# Designing a minibinder against bacterial phosphoribosyl-ATP pyrophosphatase

The binder covers a helical surface of phosphoribosyl-ATP pyrophosphatase where glutamates run alongside a hydrophobic strip of isoleucines and a valine. A glycine leaves a low spot beside the strip, and lysines stand near either end of the site.

Target sequence: MTLLHDLEQTILSRKGTDPDTSWTAKLLSKGPEKCAEKFGEEAIEAIIEAVKDDKAKLASEGADVLYHFLVMLAARDVALDDVLTVLAERQGLSGLAEKAARPKG

Starting binder, 81 residues: SEEDEALEARIDRNFEGDLSSVENMIVRLLRRFLRRIKEQPPKYKPELIKIFRAFVRRAKRRIAAAKARRRALGIPASQAQ

The binder meets this surface with its second and third helices and the loop between them. Each round makes substitutions in the parent, meaning the best design so far, and is compared with it. All structures and binding outcomes here come from a computer model's assessment of the interface, not from measurement.

## The centre of helix 2 and the face of helix 3

Round 1 makes A6E and R32F. Binder Ala6, in helix 1, has no lasting contact with the target, while Arg32, in helix 2, rests against target Glu41. The modelled interface improves, and both substitutions are carried forward. Phe32 keeps the contact with target Glu41 and extends to Ile44 and Glu45, and neighbouring binder Phe33 now reaches target Ile48. Glu6 stays off the interface. The likelier contributor is therefore the ring, which can cover the isoleucine and the glutamates' carbon stems, although it is not tested alone.

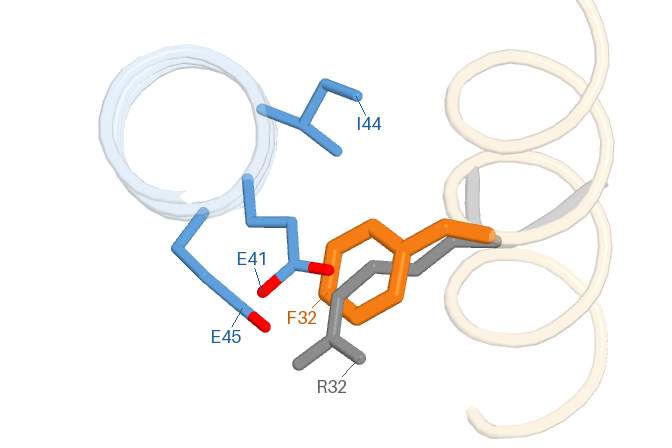
R32F, with the old side chain in gray, the new one in orange, and target Glu41, Ile44 and Glu45 in blue. Throughout, dashed lines are the polar contacts of just the one model drawn; the text follows the consensus of the predictions, so the two can differ.

Round 2 pairs R28I with F33Y, both in helix 2. Binder Arg28 forms a salt bridge with target Glu37, and Phe33 lies against target Ile44 and Ile48. The variant is a far poorer predicted binder and is dropped. Ile28 only grazes Glu37, and Tyr33 loses Ile48. Nearby, binder Met25 shifts from target Glu37 to Glu33, and binder Leu29 parts from target Glu37 and Glu41. Losing the charge pair and bringing a hydroxyl to the hydrophobic strip may both unsettle the helix.

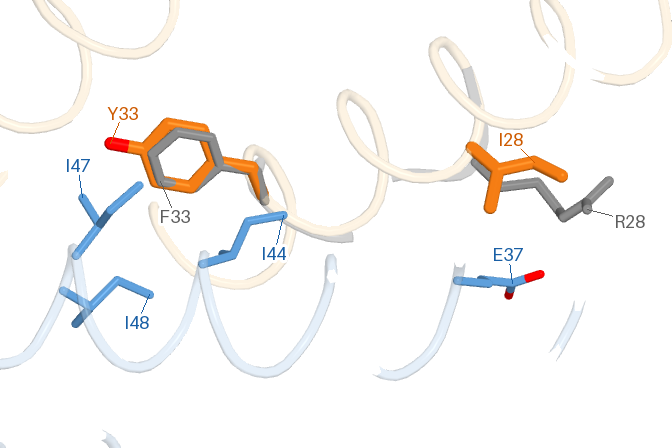
F33Y and R28I, with target Glu37, Ile44, Ile47 and Ile48.

Round 3 makes E47A and F55L in helix 3, where binder Glu47 touches target Val51 and Phe55 touches target Ile47. The pair is predicted to be harmful, so the parent stays. Ala47 hardly reaches the valine, and Leu55 makes no consistent contact. Both replacements appear too short to cover this side of the strip.

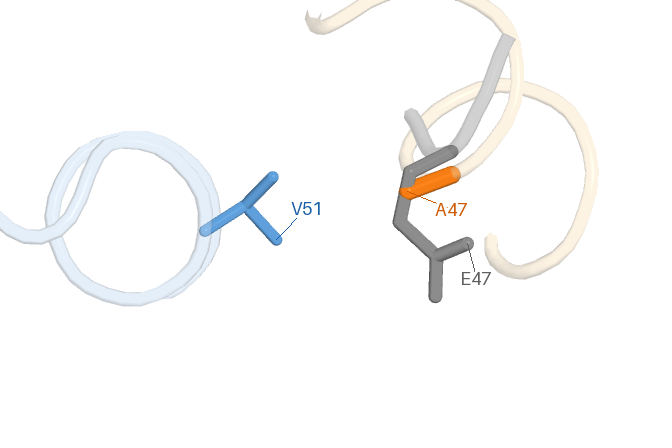
E47A beside target Val51.

Round 4 combines F32I and R36E in helix 2. Binder Phe32 spans target Glu41, Ile44 and Glu45, while Arg36 lies along target Glu45 and Ile48 and forms a salt bridge with the former. The modelled interface deteriorates sharply. Ile32 retains only Glu41, and Glu36 still meets Ile48 but puts a negative charge near Glu45. Reduced coverage and charge repulsion probably compound each other.

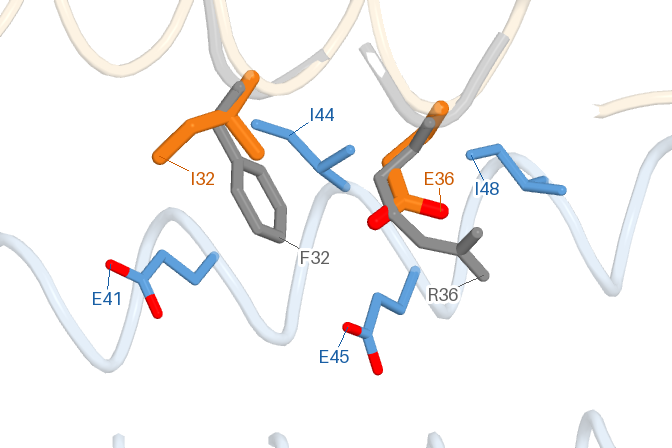
R36E and F32I, with target Glu41, Ile44, Glu45 and Ile48.

## The outer scaffold and the glutamate edge

Round 5 introduces D4E and N14D in helix 1 and K60A in helix 3. None of these binder positions is in steady contact with the target. The set is predicted to be advantageous and joins the parent. The new residues also lie outside the interface, so contacts do not explain the gain.

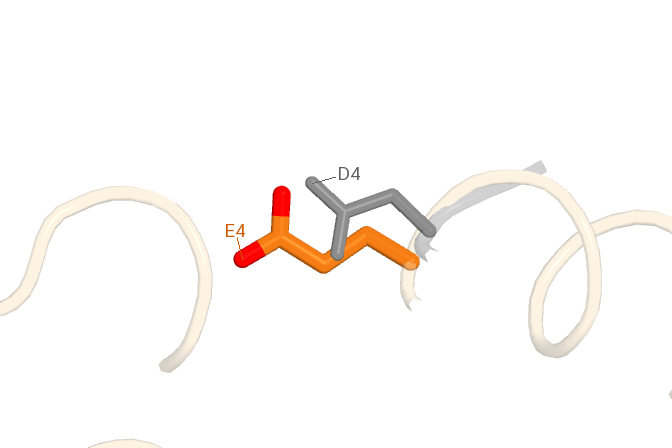
D4E, with no target residue close enough to be drawn.

Round 6 makes L29K and F32Y. Binder Leu29 sits over target Gly40, among Glu37, Glu41 and Ile44, and Phe32 covers the adjoining patch out to target Glu45. Together the substitutions are predicted to destabilize the complex severely. Lys29 forms salt bridges with Glu37 and Glu41 but leaves Gly40 and Ile44, while Tyr32 exchanges its packing against Glu45 for a hydrogen bond. The new polar bonds seemingly cannot make up for uncovering the nonpolar surface around the glycine.

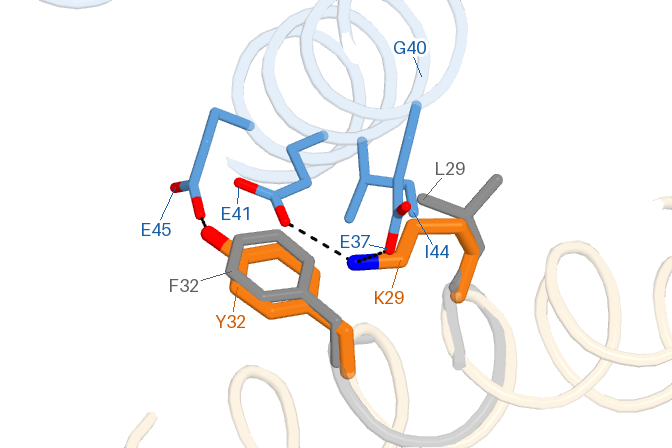
L29K and F32Y, with target Glu37, Gly40, Glu41, Ile44 and Glu45.

Round 7 brings R28Q, L48M and I51A. Binder Arg28 pairs with target Glu37, close to the like charge of target Lys34. In helix 3, binder Leu48 meets target Ile48 and Val51, and binder Ile51 meets target Ile47. The result is a much poorer predicted binder. Met48 adds a contact with target Lys52, but Gln28 and Ala51 disengage, and binder Leu29 loses Glu37. The missing salt bridge and hydrophobic contact likely outweigh any relief of repulsion from Lys34.

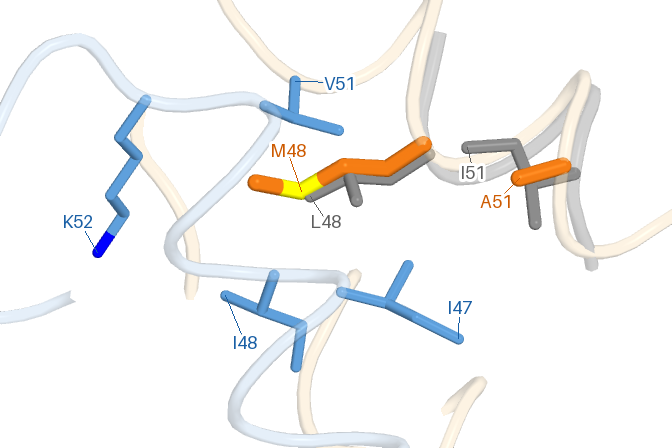
L48M and I51A, with target Ile47, Ile48, Val51 and Lys52.

Round 8 tries L7N, F32Y and Y44D. Binder Leu7 is off the interface in helix 1, Phe32 covers target Glu41, Ile44 and Glu45, and binder Tyr44 leans on target Lys52 from helix 3. This combination is predicted to be highly damaging. Tyr32 keeps the ring's contacts and adds a hydrogen bond to Glu45, and Asp44 still touches Lys52, so the contacts offer little explanation. Burying the hydroxyl may be costly, or Asn7 may weaken the binder's own fold.

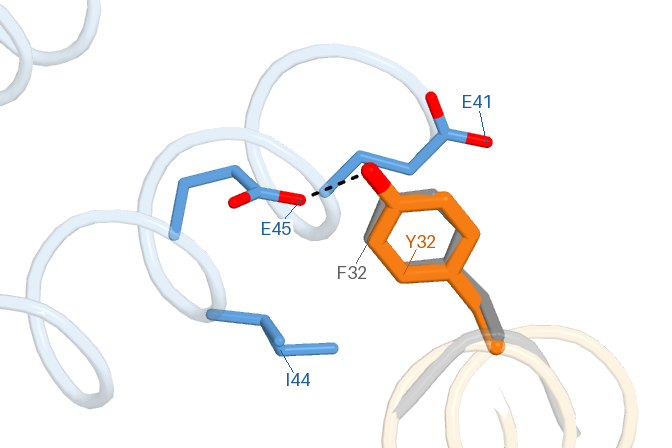
F32Y with target Glu41, Ile44 and Glu45.

Round 9 makes R28H, R36G and Y44L. Binder Arg28 and Arg36 supply the salt bridges to target Glu37 and Glu45, and Tyr44 adjoins target Lys52. The modelled interface deteriorates greatly. His28 hydrogen-bonds to target Glu37 and Glu41, and Leu44 keeps Lys52, but Gly36 scarcely touches target Ile48 and binder Leu29 loses Glu37. Hydrogen bonds may be a weak replacement for the charge pairs, and glycine could also loosen helix 2.

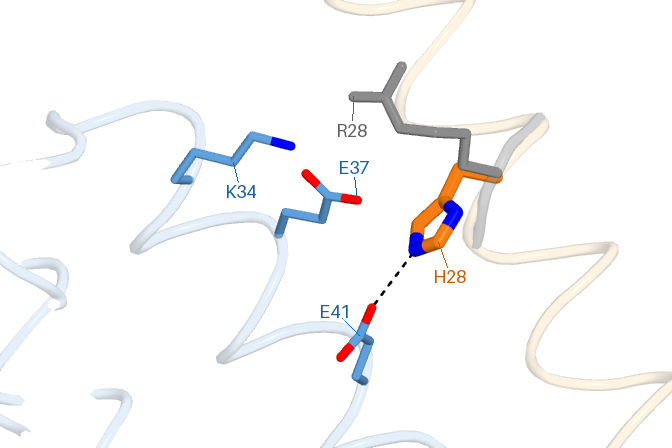
R28H with target Lys34, Glu37 and Glu41.

## The surface around target Gly40

Round 10 pairs M25F with L29Q. Binder Met25 touches target Glu37, and Leu29 covers target Glu37, Gly40, Glu41 and Ile44. These substitutions are predicted to be very harmful. Phe25 adds target Ala36, but Gln29 holds only Gly40. Binder Phe33 also loses target Ile48, and binder Arg28 is no longer near target Lys34. A polar amide is plausibly a poor stand-in for leucine's branched hydrocarbon tip.

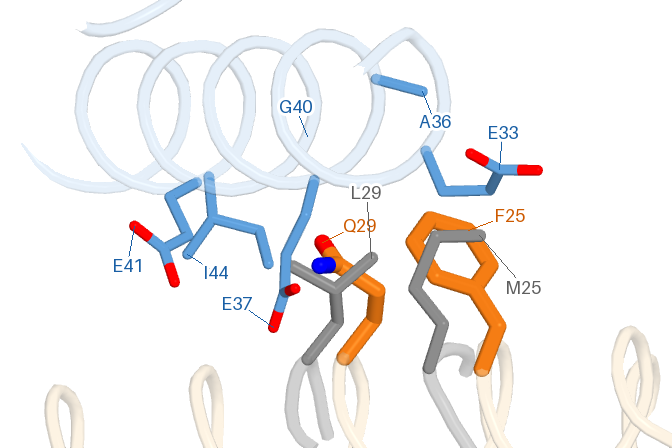
L29Q and M25F, with target Glu33, Ala36, Glu37, Gly40, Glu41 and Ile44.

Round 11 combines L29Q, F33W and F55Y. In the parent, Leu29 lies over target Gly40, Phe33 against target Ile44 and Ile48, and Phe55 against target Ile47. The variant is a far poorer predicted binder. The model cannot place it reliably on the target, so its contacts are unknown. Added polarity and bulk along the hydrophobic face could be responsible.

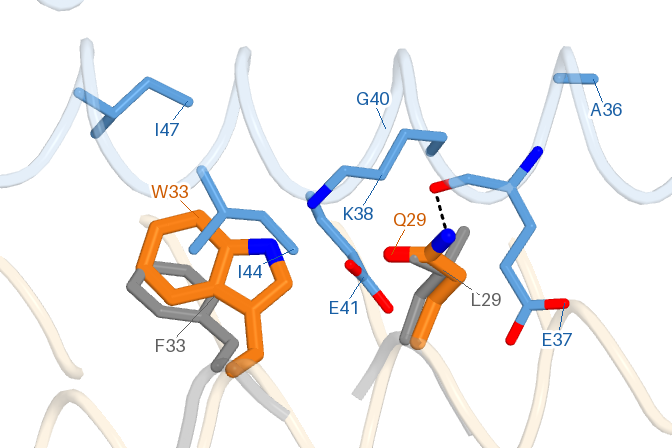
L29Q and F33W, with target residues including Glu37, Gly40, Ile44 and Ile47.

Round 12 makes L29R, Y44R and E47W, replacing the binder's leucine over target Gly40 and the residues that touch target Lys52 and Val51, respectively. The set is predicted to destabilize the complex greatly. Again no trustworthy arrangement emerges. Arginine may suit the glycine's surroundings poorly, and a second one could be repelled by Lys52, but both ideas are conjecture.

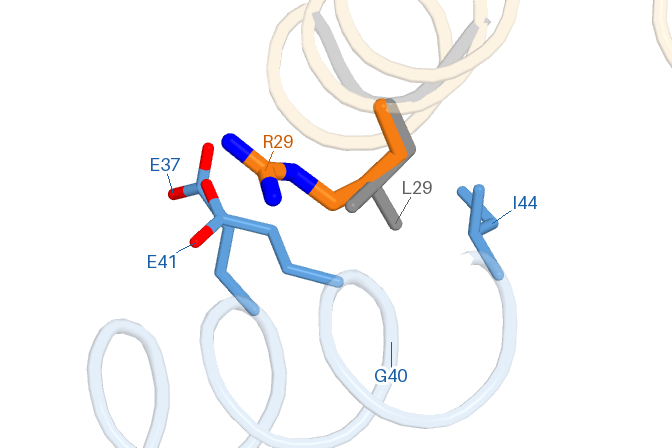
L29R, with the variant laid onto the parent's pose beside target Glu37, Gly40, Glu41 and Ile44.

## The isoleucine strip and its surroundings

Round 13 pairs R28H with F33E. Binder Arg28 bridges to target Glu37, while Phe33 covers target Ile44 and Ile48. The change is predicted to be severely damaging. His28 again hydrogen-bonds to target Glu37 and Glu41, and Glu33 touches only Ile44. Binder Leu29 loses Glu37, and binder Phe32 loses target Glu45. Besides the missing salt bridge, a likely cost is a carboxylate set against hydrophobic surface in an already acidic site.

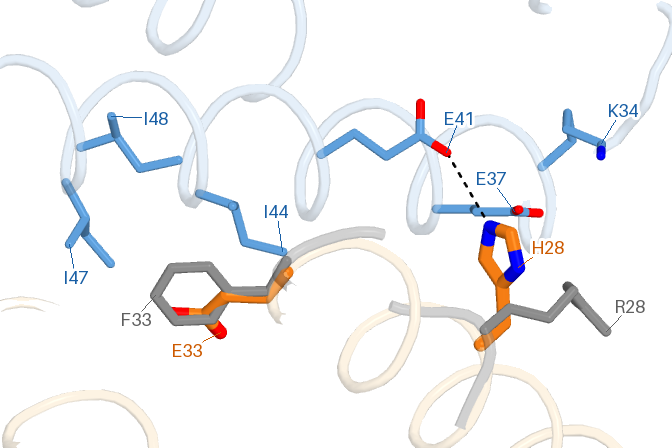
R28H and F33E, with target Lys34, Glu37, Glu41, Ile44, Ile47 and Ile48.

Round 14 makes F32V and I51Y. Binder Phe32 reaches across target Glu41, Ile44 and Glu45, and binder Ile51 rests on target Ile47. Here the modelled interface deteriorates markedly. Val32 merely brushes Ile44, and Tyr51 meets target Val51 instead of Ile47. Like isoleucine in round 4, valine seems too small to do the ring's job, though the displaced contact in helix 3 may matter too.

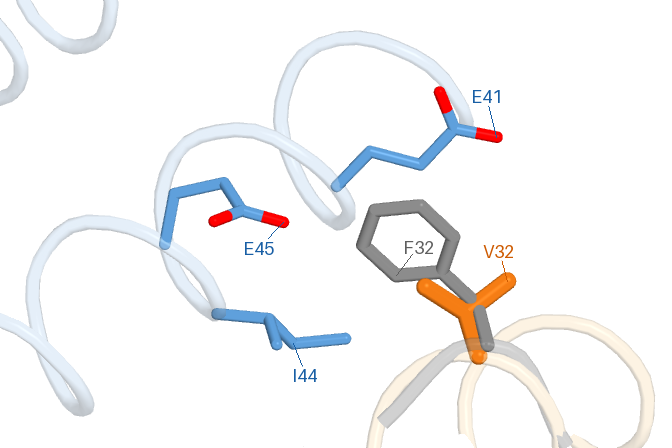
F32V with target Glu41, Ile44 and Glu45.

Round 15 introduces A59Q and R62I, farther along helix 3, where neither binder residue has a persistent target contact. The variant is a better predicted binder and becomes the parent. Gln59 and Ile62 do not engage the target either, so any effect is presumably indirect.

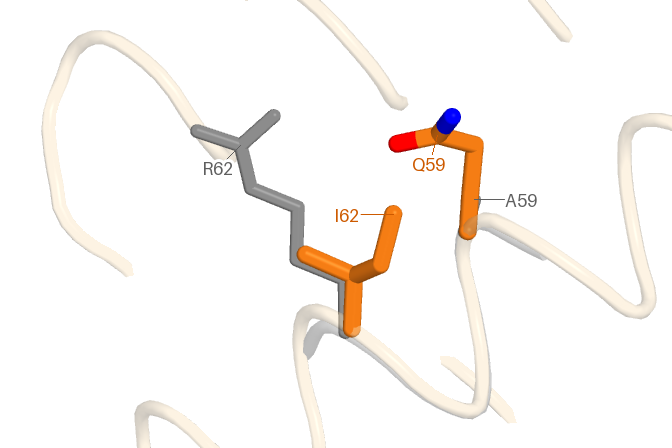
A59Q and R62I, with no target residue near enough to be shown.

Round 16 combines L29F and L48M. Binder Leu29 nestles among target Glu37, Gly40, Glu41 and Ile44, and binder Leu48 touches target Ile48 and Val51. The pair is predicted to be strongly harmful and is not kept. Met48 again adds target Lys52, but Phe29 loses Glu41. Binder Met25 and Phe33 also lose target Ala36 and Ile48, respectively. The ring may be too bulky to let helix 2 sit closely, although the methionine could share the blame.

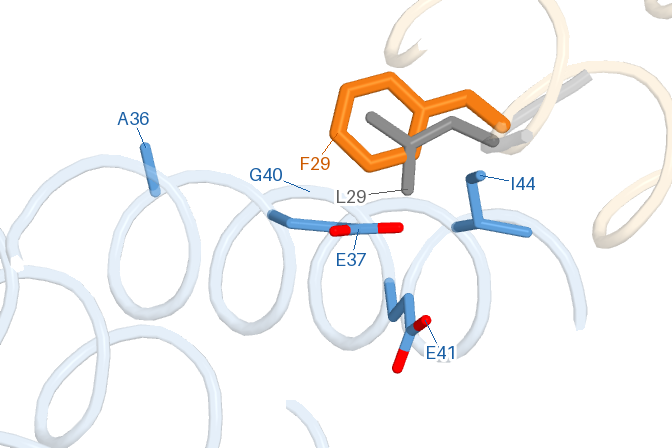
L29F with target Ala36, Glu37, Gly40, Glu41 and Ile44.

## The whole interface

The best design is the one from round 15, carrying D4E, A6E, N14D, R32F, A59Q, K60A and R62I. It is a far better predicted binder than the start, and its interface is modelled with confidence. Among its new residues, only Phe32 is in steady contact with the target.

Final sequence: SEEEEELEARIDRDFEGDLSSVENMIVRLLRFFLRRIKEQPPKYKPELIKIFRAFVRRQARIIAAAKARRRALGIPASQAQ

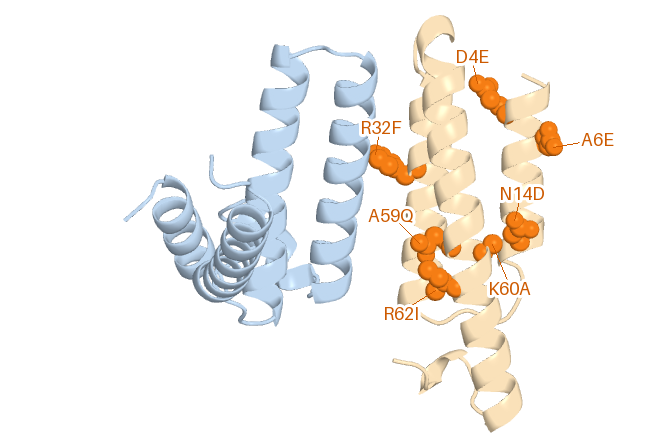
The final complex, with the target in pale blue, the binder in pale orange and the side chains that differ from the start as orange spheres.

Because every round changes several residues, preferences at single positions are inferences. The predictions favor a hydrophobic centre on binder helix 2: leucine at 29 over target Gly40, and phenylalanines at 32 and 33 around target Ile44. They favor arginines on either side, at binder positions 28 and 36, paired with target Glu37 and Glu45. On helix 3, binder Leu48, Ile51 and Phe55 provide nonpolar side chains long enough to cover target Ile47, Ile48 and Val51. At the margins, binder Met25 meets target Ala36 and Glu37, binder Glu47 meets target Val51, and binder Gln40 and Tyr44 engage target Lys52.

The predictions disfavor polar, charged or bulkier residues at binder position 29, small branched residues or tyrosine at 32, and added polarity at 33. They also disfavor shortening the side chains that reach the hydrophobic strip or giving up either salt bridge, even when new hydrogen bonds appear in exchange.